# Mutating a nanobody against a RelE/StbE toxin

The starting design was a 122-residue nanobody (VHH) modelled against a RelE/StbE replicon stabilization toxin from Euryarchaeota.

Target: MSYEVYMLPKAKKKLDKFPDSHRIKQKLEELENFPNVRNVVRISENIYRMRIGDYRALFKVYEETSVIVVVNVDVRGRIYKGL

Starting nanobody: QVQLQESGGGLVQAGGSLRLSCAASGTDLNRNLVGWYRQAPGKERELVASIFLIDLIEYADSVKGRFTISRDNAKNTVYLQMNSLKPEDTAVYYCAVQELPGVGSDGDTRYWGQGTQVTVSS

A model of the two together, with the target as the first chain:
Amino acid sequence: MSYEVYMLPKAKKKLDKFPDSHRIKQKLEELENFPNVRNVVRISENIYRMRIGDYRALFKVYEETSVIVVVNVDVRGRIYKGL
Amino acid sequence: QVQLQESGGGLVQAGGSLRLSCAASGTDLNRNLVGWYRQAPGKERELVASIFLIDLIEYADSVKGRFTISRDNAKNTVYLQMNSLKPEDTAVYYCAVQELPGVGSDGDTRYWGQGTQVTVSS
């Protein structure tokens, strides 16, 4: 069973502006295989963080519907703004 | 065909309350990002509140603590409870629905309702 991975519009807009956006997108697509993904730590019950080089992605996991929503992507140190 | 019908607007005195409703047909609101937007004359349309699934809720800073977005999945309807209304809340309020973008997807189709006028008098 695999997850469908979506992004909040604000997070997508920020991601598209980063110079590394293609590389970040490739790493985020790996979340389809959650929980079998590297560089992920649990922050709270359904909130996780993925490290992608100097970037961090925050995402929420909805097991009942097999959905992951990326809620923010930013450089280290700014990723929790907007939670 | 996606159709959104807003209702519940009107004239209210400052400090008053209104509840807006957005009833949908042709799409399932509980599987999409649903937002309330507003547009005052001469200004750009702005997001007021949005909801996705059970707990992805966002509010504009100007309405936090006064407005509450909620939904009734059985009625395929999203609500905006507006309390402590101020004259600056005067605008046409629009309901919108869109699919969340995937990581690699371009452009999302957003469907709009016709709008409902909210006028807050001093």
């Amino acid at each position: 069973m695999s997850y469908e991975v979506y992004m909040l519009p604000k997070a997508k807009k920020k991601l598209d502006k980063f110079p590394d956006s293609h590389r970040i997108k490739q790493k985020l697509e790996e979340l389809e295989n959650f929980p079998n993904v590297r560089n992920v730590v649990r922050i709270s019950e359904n909130i996780y963080r993925m490290r992608i080089g100097d970037y961090r992605a925050l995402f929420k996991v909805y097991e009942e519907t097999s959905v992951i929503v990326v809620v923010n992507v930013d450089v280290r140190g700014r990723i929790y703004k907007g939670l | 065909q996606v159709q959104l019908q807003e209702s519940g607007g009107g004239l209210v005195q400052a400090g008053g309350s209104l509840r807006l409703s957005c009833a949908a047909s042709g799409t399932d609101l509980n599987r999409n990002l649903v937002g309330w937007y507003r547009q005052a004359p001469g200004k750009e349309r702005e997001l007021v509140a949005s909801i996705f699934l059970i707990d992805l809720i966002e509010y504009a800073d100007s309405v936090k603590g006064r407005f509450t977005i909620s939904r009734d999945n059985a009625k395929n309807t999203v609500y905006l409870q507006m309390n402590s209304l101020k004259p600056e809340d005067t605008a046409v309020y629009y309901c919108a629905v869109q699919e969340l973008p995937g990581v690699g997807s371009d452009g999302d189709t957003r469907y709009w309702g016709q709008g409902t006028q909210v006028t807050v008098s001093s």

Numbering runs sequentially along each chain, without an antibody scheme. Nothing was measured in a lab: structures and outcomes alike came from computational prediction.

The nanobody's CDR2 lay against the target's strands, with F52 on target V69, L53 on Y62, and L56 on L8, K60, Y62 and V69. Binder D55 and E58 formed salt bridges to target K60 and K10, respectively. In CDR1, L33 rested on target P9. CDR3 ran along the strand preceding that proline, with P101 hydrogen bonded, backbone to backbone, to target M7, and V103 tucked between this strand and a helix. All mutations were in the nanobody, and each mutant was compared with the parent, the best design so far.

1. The mutations were D55S/Q98N/L100F. D55 had paired with target K60 and hydrogen bonded to Y62, Q98 had grazed target P9, and L100 had rested on target Y6, P9 and V69. The mutant ranked far lower and was discarded. No reliable pose emerged. Losing the aspartate's polar contacts was a plausible cause, though the bulkier phenylalanine could also have interfered.

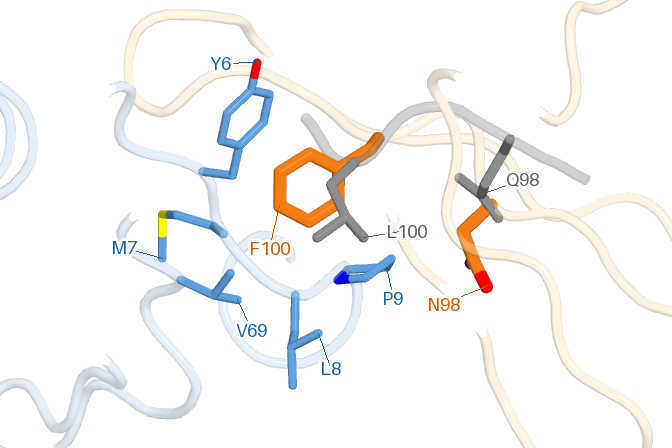
L100F and Q98N near target Y6, L8, P9 and V69, with old side chains gray, new ones orange and target residues blue. Here and below, any dashes link polar atoms that lie close in one sampled model; the description keeps to bonds found in a majority of the models.

2. In L53M/G104R, the leucine had lain against target Y62, and the glycine had hardly reached target E29. The modelled interface improved, making this the parent. M53 kept the Y62 contact, while R104 lay against E29 and formed a salt bridge with it. Binder F52 also gained target Y62 and L56 gained V71, although L100 left P9. The charge pair or fuller CDR2 packing may have helped.

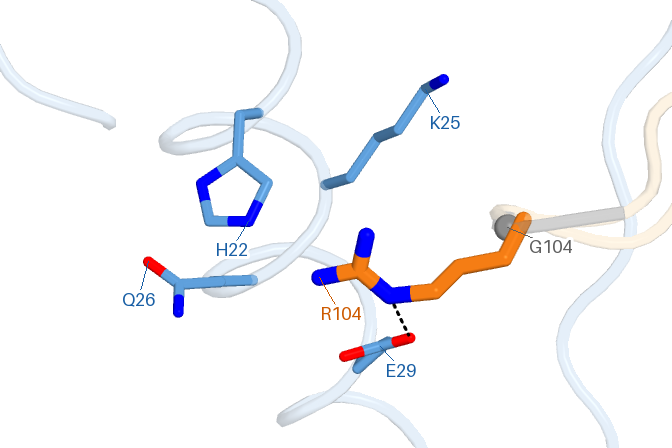
G104R beside target H22, K25, Q26 and E29.

3. F52Q/P101R/R104Y/S105R replaced the phenylalanine on target Y62 and V69, the proline on target M7 and K12, the arginine paired with E29, and a serine with a backbone hydrogen bond to K12. The calculation strongly disfavored it, and the parent stayed. Y104 lay on target K25 and E29, but the other new residues only brushed the target, and the backbone bonds to M7 and K12 vanished. Gains elsewhere apparently could not offset the loosening of both loops.

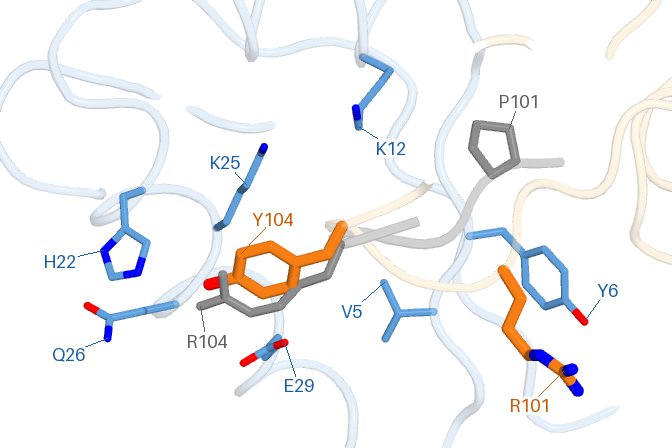
R104Y and P101R near target Y6, K12, K25 and E29.

4. G102R/D106E altered a glycine that skimmed target V5, Y6, M7 and K12, and an aspartate that just reached K12. The ranking was essentially unchanged, so neither mutation was kept. R102 formed a salt bridge with target E4 and a hydrogen bond to Y6, while E106 made no lasting contact. Exposed polar contacts often barely repay the cost of shedding water, which may have applied here.

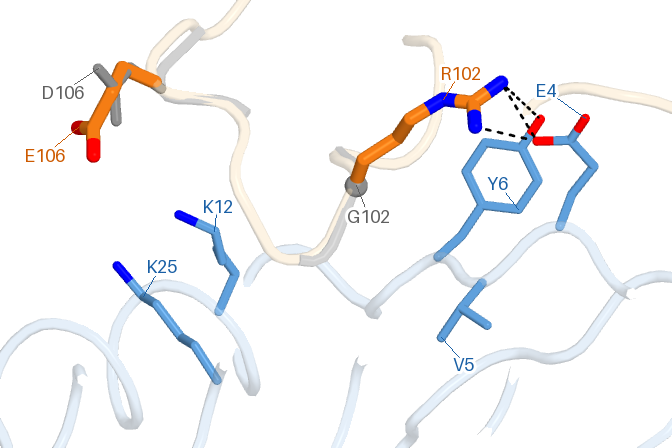
G102R and D106E near target E4, Y6 and K12.

5. Before L56S/Q98G/R110A, L56 had covered target K60, Y62, V69 and V71, Q98 had grazed P9, and R110 had made no persistent contact. This mutant ranked worse and was dropped. None of the new residues held onto the target, and the binder's L33 and E58 lost their partners. The likeliest explanation was that a small, polar serine left the greasy patch under position 56 uncovered.

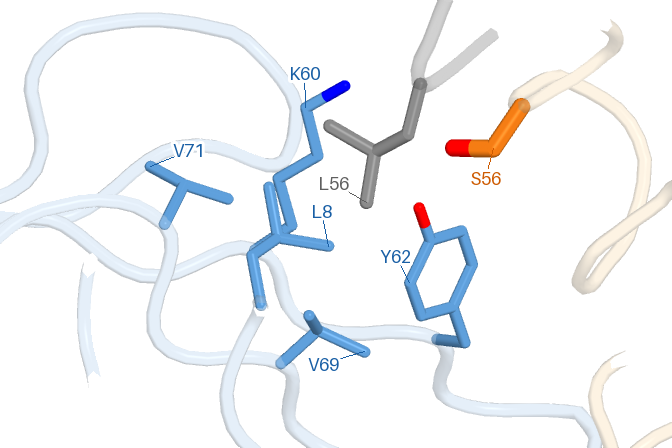
L56S over target L8, K60, Y62, V69 and V71.

6. D55I/G102V put branched hydrocarbons in place of the aspartate engaging target K60 and Y62 and the glycine skimming the target's V5–M7 strand. The pair was predicted to destabilize the complex severely and was not retained. As in mutant 1, removal of D55 coincided with an uncertain pose. Isoleucine cannot replace a carboxylate's bonds, although valine might also have strained the CDR3 backbone.

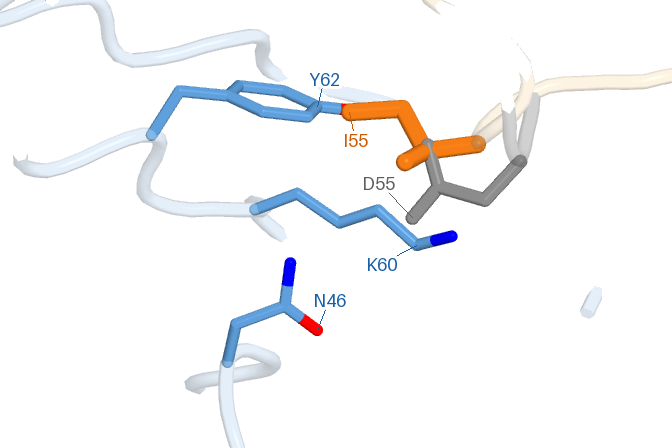
D55I near target N46, K60 and Y62, with the mutant laid onto the parent's pose.

7. E58D/L100P/S105Y changed the glutamate paired with target K10, the leucine on target Y6, L8 and V69, and the serine whose backbone bonded to K12. It ranked higher and became the parent. D58 preserved the salt bridge, P100 touched Y6, and Y105 only grazed Y6 and K12. Binder F52 traded target Y62 for Y6, and M53 reached V67. The contacts gave no clear explanation, but proline may have stiffened CDR3 in a suitable shape.

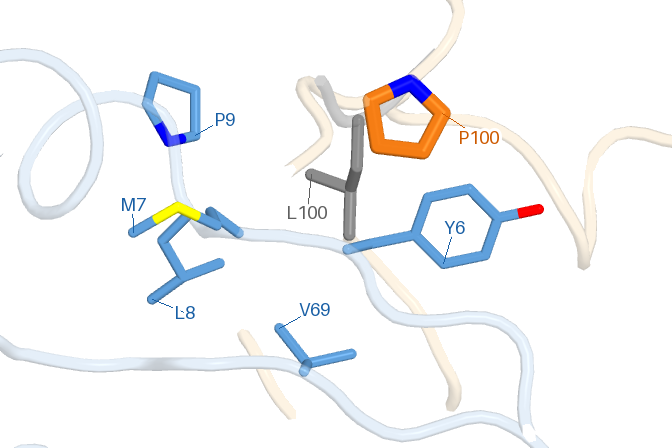
L100P beside target Y6, L8, P9 and V69.

8. Next came R31L/M53S/R104T. R31 had lightly touched target E4, Y6, T65 and V67, M53 had covered Y62 and V67, and R104 had paired with E29. The modelled interface deteriorated sharply, leaving the parent in place. L31 remained peripheral, S53 kept only Y62, and T104 touched E29 without a salt bridge. Reduced hydrophobic cover and the lost charge pair were both possible causes.

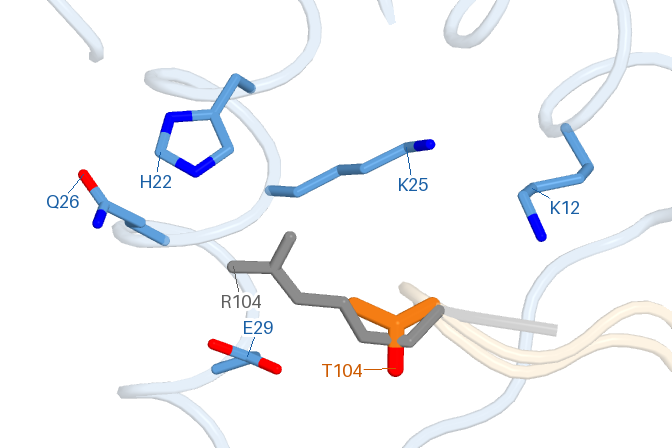
R104T near target K12, K25, Q26 and E29.

9. F52R/M53L/I54L/P100N involved F52 on target Y6 and V69, M53 on Y62 and V67, I54 at the edge of Y62, and P100 on Y6. The mutant ranked much worse and was set aside. Its placement on the target was unreliable. Since leucine had served at position 53 in the starting design, suspicion fell more on arginine's charge over a nonpolar surface, or on the lost proline.

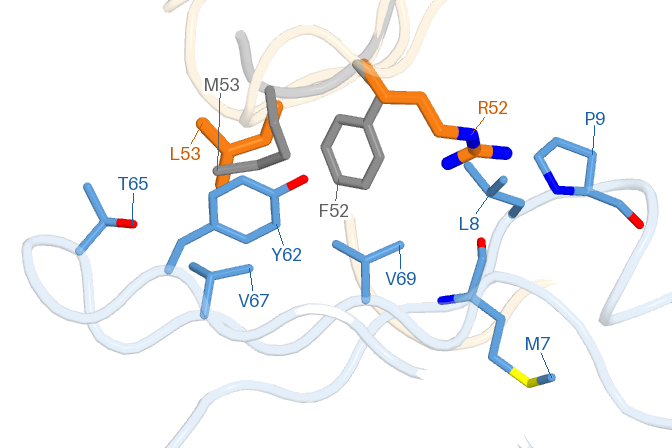
M53L and F52R near target L8, Y62, V67 and V69, with the mutant superimposed on the parent's pose.

10. In V103A/D106V, the valine had nestled against target K25, L28 and E29. The aspartate, in this parent, had formed a salt bridge with target K12 while lying near the like-charged D16. The calculation heavily disfavored the pair, and neither was kept. A103 scarcely reached its neighbors, and V106 had no consistent contact. An underfilled hollow, the missing salt bridge, or both probably accounted for the drop.

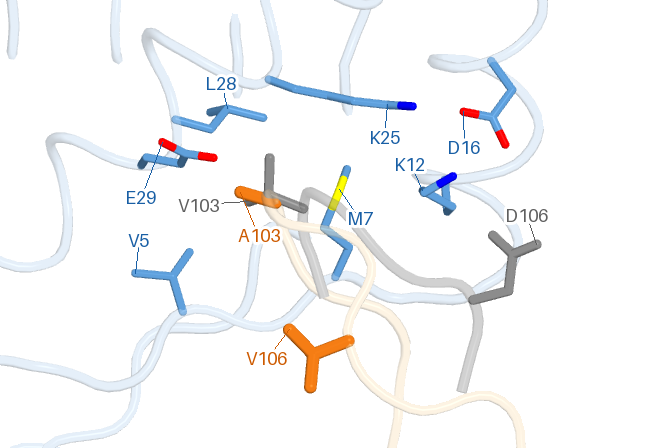
V103A and D106V near target M7, K12, D16, K25, L28 and E29.

11. D58E/E99N/R104T/G107S altered the salt bridges to target K10 and E29, from positions 58 and 104, plus two residues with no regular target contact. The combination was predicted to stabilize the complex and became the parent. The restored E58 both paired with K10 and lay against it, T104 touched E29, and N99 and S107 stayed clear. Binder V103 regained target V5, and Y105's backbone bonded to K12, suggesting a better-seated CDR3. The E29 salt bridge was thus dispensable here, which pointed toward M53S or R31L as the trouble in mutant 8.

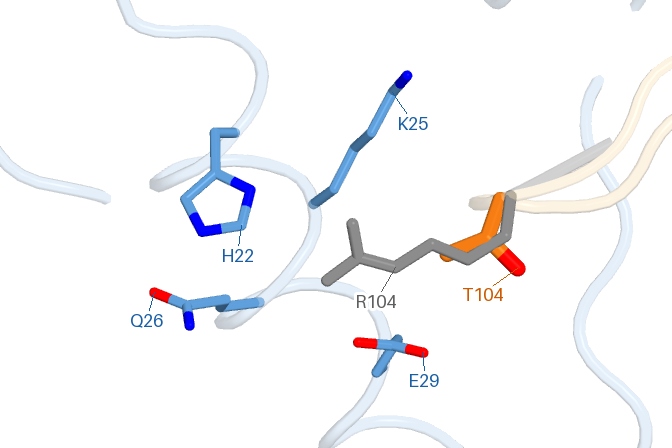
R104T beside target H22, K25, Q26 and E29.

12. F52W/M53A/L56Y/P101Y changed F52 on target Y6 and V69, M53 on Y62, V67 and V69, L56 on L8, K60, V69 and V71, and P101 along M7, P9 and K12. It ranked far lower and was rejected. W52 added target L8, Y56 hydrogen bonded to K60 but left V69, and Y101 kept the proline's contacts. A53 lost its hold, as did binder L33 and E58. Larger rings may have displaced CDR2 while alanine left a gap.

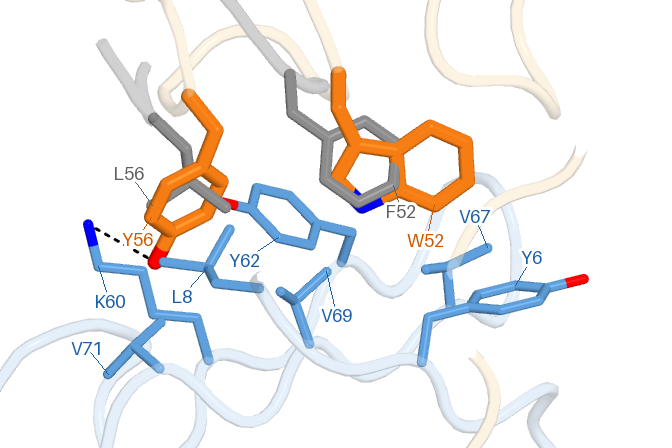
L56Y and F52W near target Y6, L8, K60, V69 and V71.

13. F52W/L56Y/E58Q/P101V made the same aromatic swaps over the target's strands, neutralized the partner of target K10, and replaced the proline bonded to M7. The modelled interface deteriorated greatly, and the parent stood. W52 spread onto target M7 and L8, and V101 preserved the backbone bond. However, Y56 left both target valines, hydrogen bonding to Y62, and Q58 disengaged. New polar bonds at position 56 seemed a poor exchange for leucine's fit.

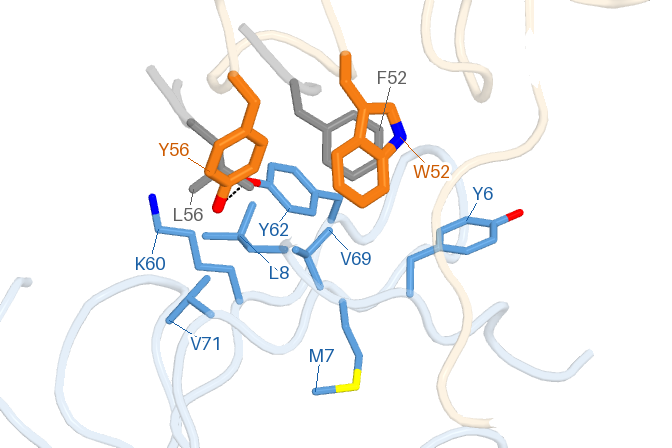
L56Y and F52W near target M7, L8, Y62, V69 and V71.

14. E58K/Y105G reversed the charge facing target K10 and removed the side chain of the residue whose backbone bonded to K12. The calculation disfavored this mutant, so it was not carried forward. G105 retained that bond, but K58 made no stable contact and binder L56 slipped off target L8. Repulsion between the lysines was the simplest reading, though glycine's flexibility could have contributed.

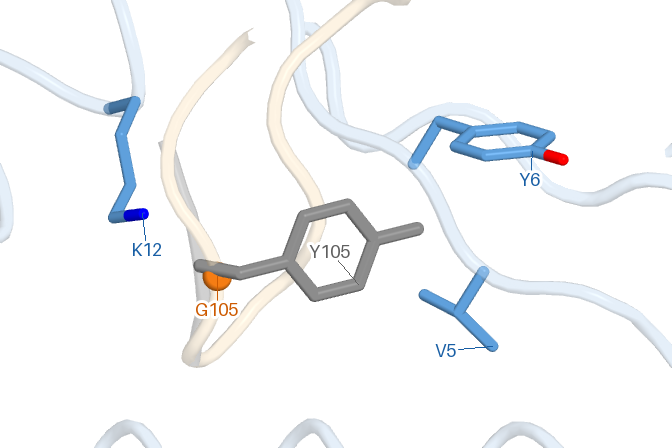
Y105G near target V5, Y6 and K12.

15. L33P/L56N replaced the leucine on target P9 and the leucine spanning target L8, K60, V69 and V71. The mutant ranked far worse and was discarded. P33 touched target Y6 instead. N56 kept L8 and hydrogen bonded to K60 and Y62, but abandoned the valines. Asparagine is close to leucine in size, so its polarity was a likely liability, alongside any distortion of CDR1 by proline.

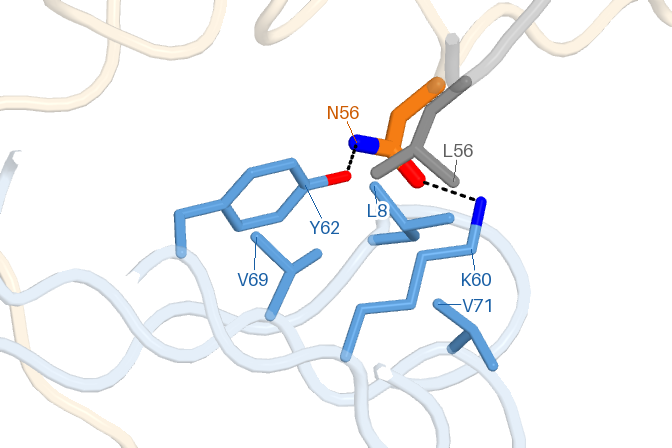
L56N over target L8, K60, Y62, V69 and V71.

16. L56V/E58Y shortened the same leucine over target V69 and V71 and removed the carboxylate paired with K10. It was predicted to destabilize the complex greatly, and the parent remained. V56 reached only target L8, and Y58 found no regular partner. Position 56 appeared to need length as well as hydrophobicity, although the lost salt bridge confounded that inference.

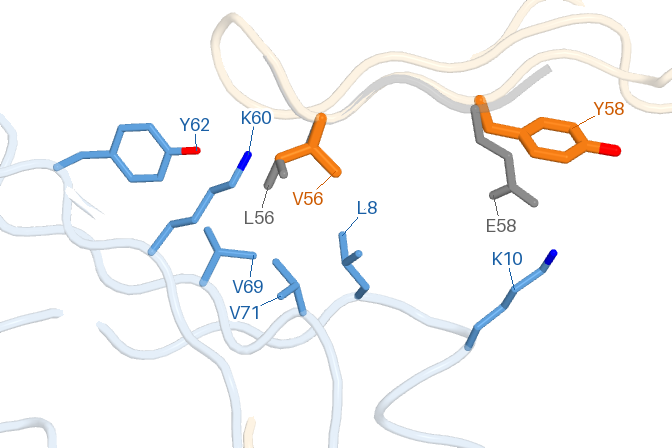
L56V and E58Y near target L8, K10, V69 and V71.

17. M53R/I54F/E58K/Y105G changed the methionine on target Y62, V67 and V69 and the isoleucine grazing Y62, along with the residues bonded to K10 and K12. It ranked much lower and was not adopted. No dependable pose was found. Mutant 14 had suffered less from E58K/Y105G alone, implicating the added pair, perhaps through arginine's charge against the valines or crowding by phenylalanine.

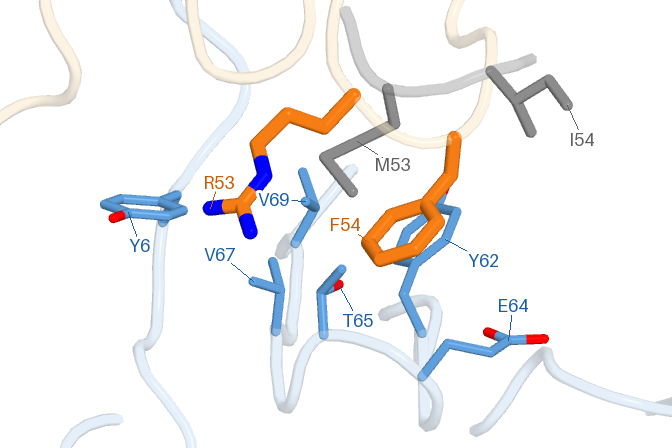
M53R and I54F near target Y62, T65, V67 and V69, with the mutant laid onto the parent's pose.

Mutant 11 was the best design overall, ranking far higher than the start with a confidently predicted interface. It carried L53M/E99N/L100P/G104T/S105Y/G107S, with position 58 back at glutamate.

Final nanobody: QVQLQESGGGLVQAGGSLRLSCAASGTDLNRNLVGWYRQAPGKERELVASIFMIDLIEYADSVKGRFTISRDNAKNTVYLQMNSLKPEDTAVYYCAVQNPPGVTYDSDTRYWGQGTQVTVSS

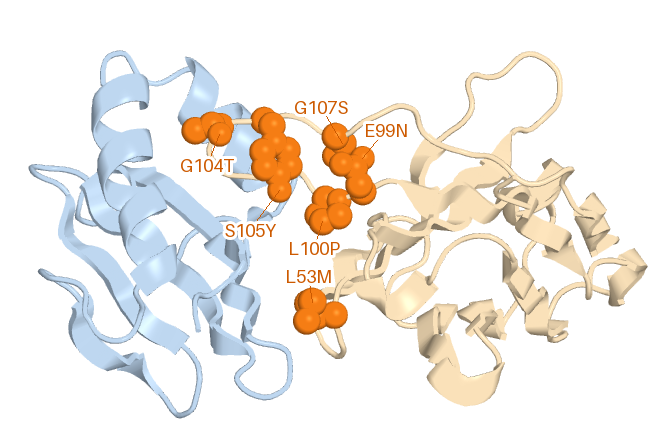
The whole final complex, with the target pale blue, the nanobody pale orange and side chains differing from the start as orange spheres.

Because mutations always came in groups, each position's preference remained an inference. The predictions favored hydrophobic cover of the target's strands around Y6, L8, Y62, V67, V69 and V71, supplied by binder F52, M53 and L56, with L33 on target P9. Beside this patch, they favored acids at binder positions 55 and 58, facing target K60 and K10. In CDR3 they favored prolines at 100 and 101, backbone hydrogen bonds to target M7 and K12, and a valine at 103 against target V5, K25 and L28, possibly helped by D106 pairing with K12. Salt bridges to target E4 or E29 appeared optional. The calculation disfavored designs that shrank the hydrophobic anchors, made them polar, enlarged F52 and L56 together, or removed the acids at 55 or 58, even when new contacts formed elsewhere.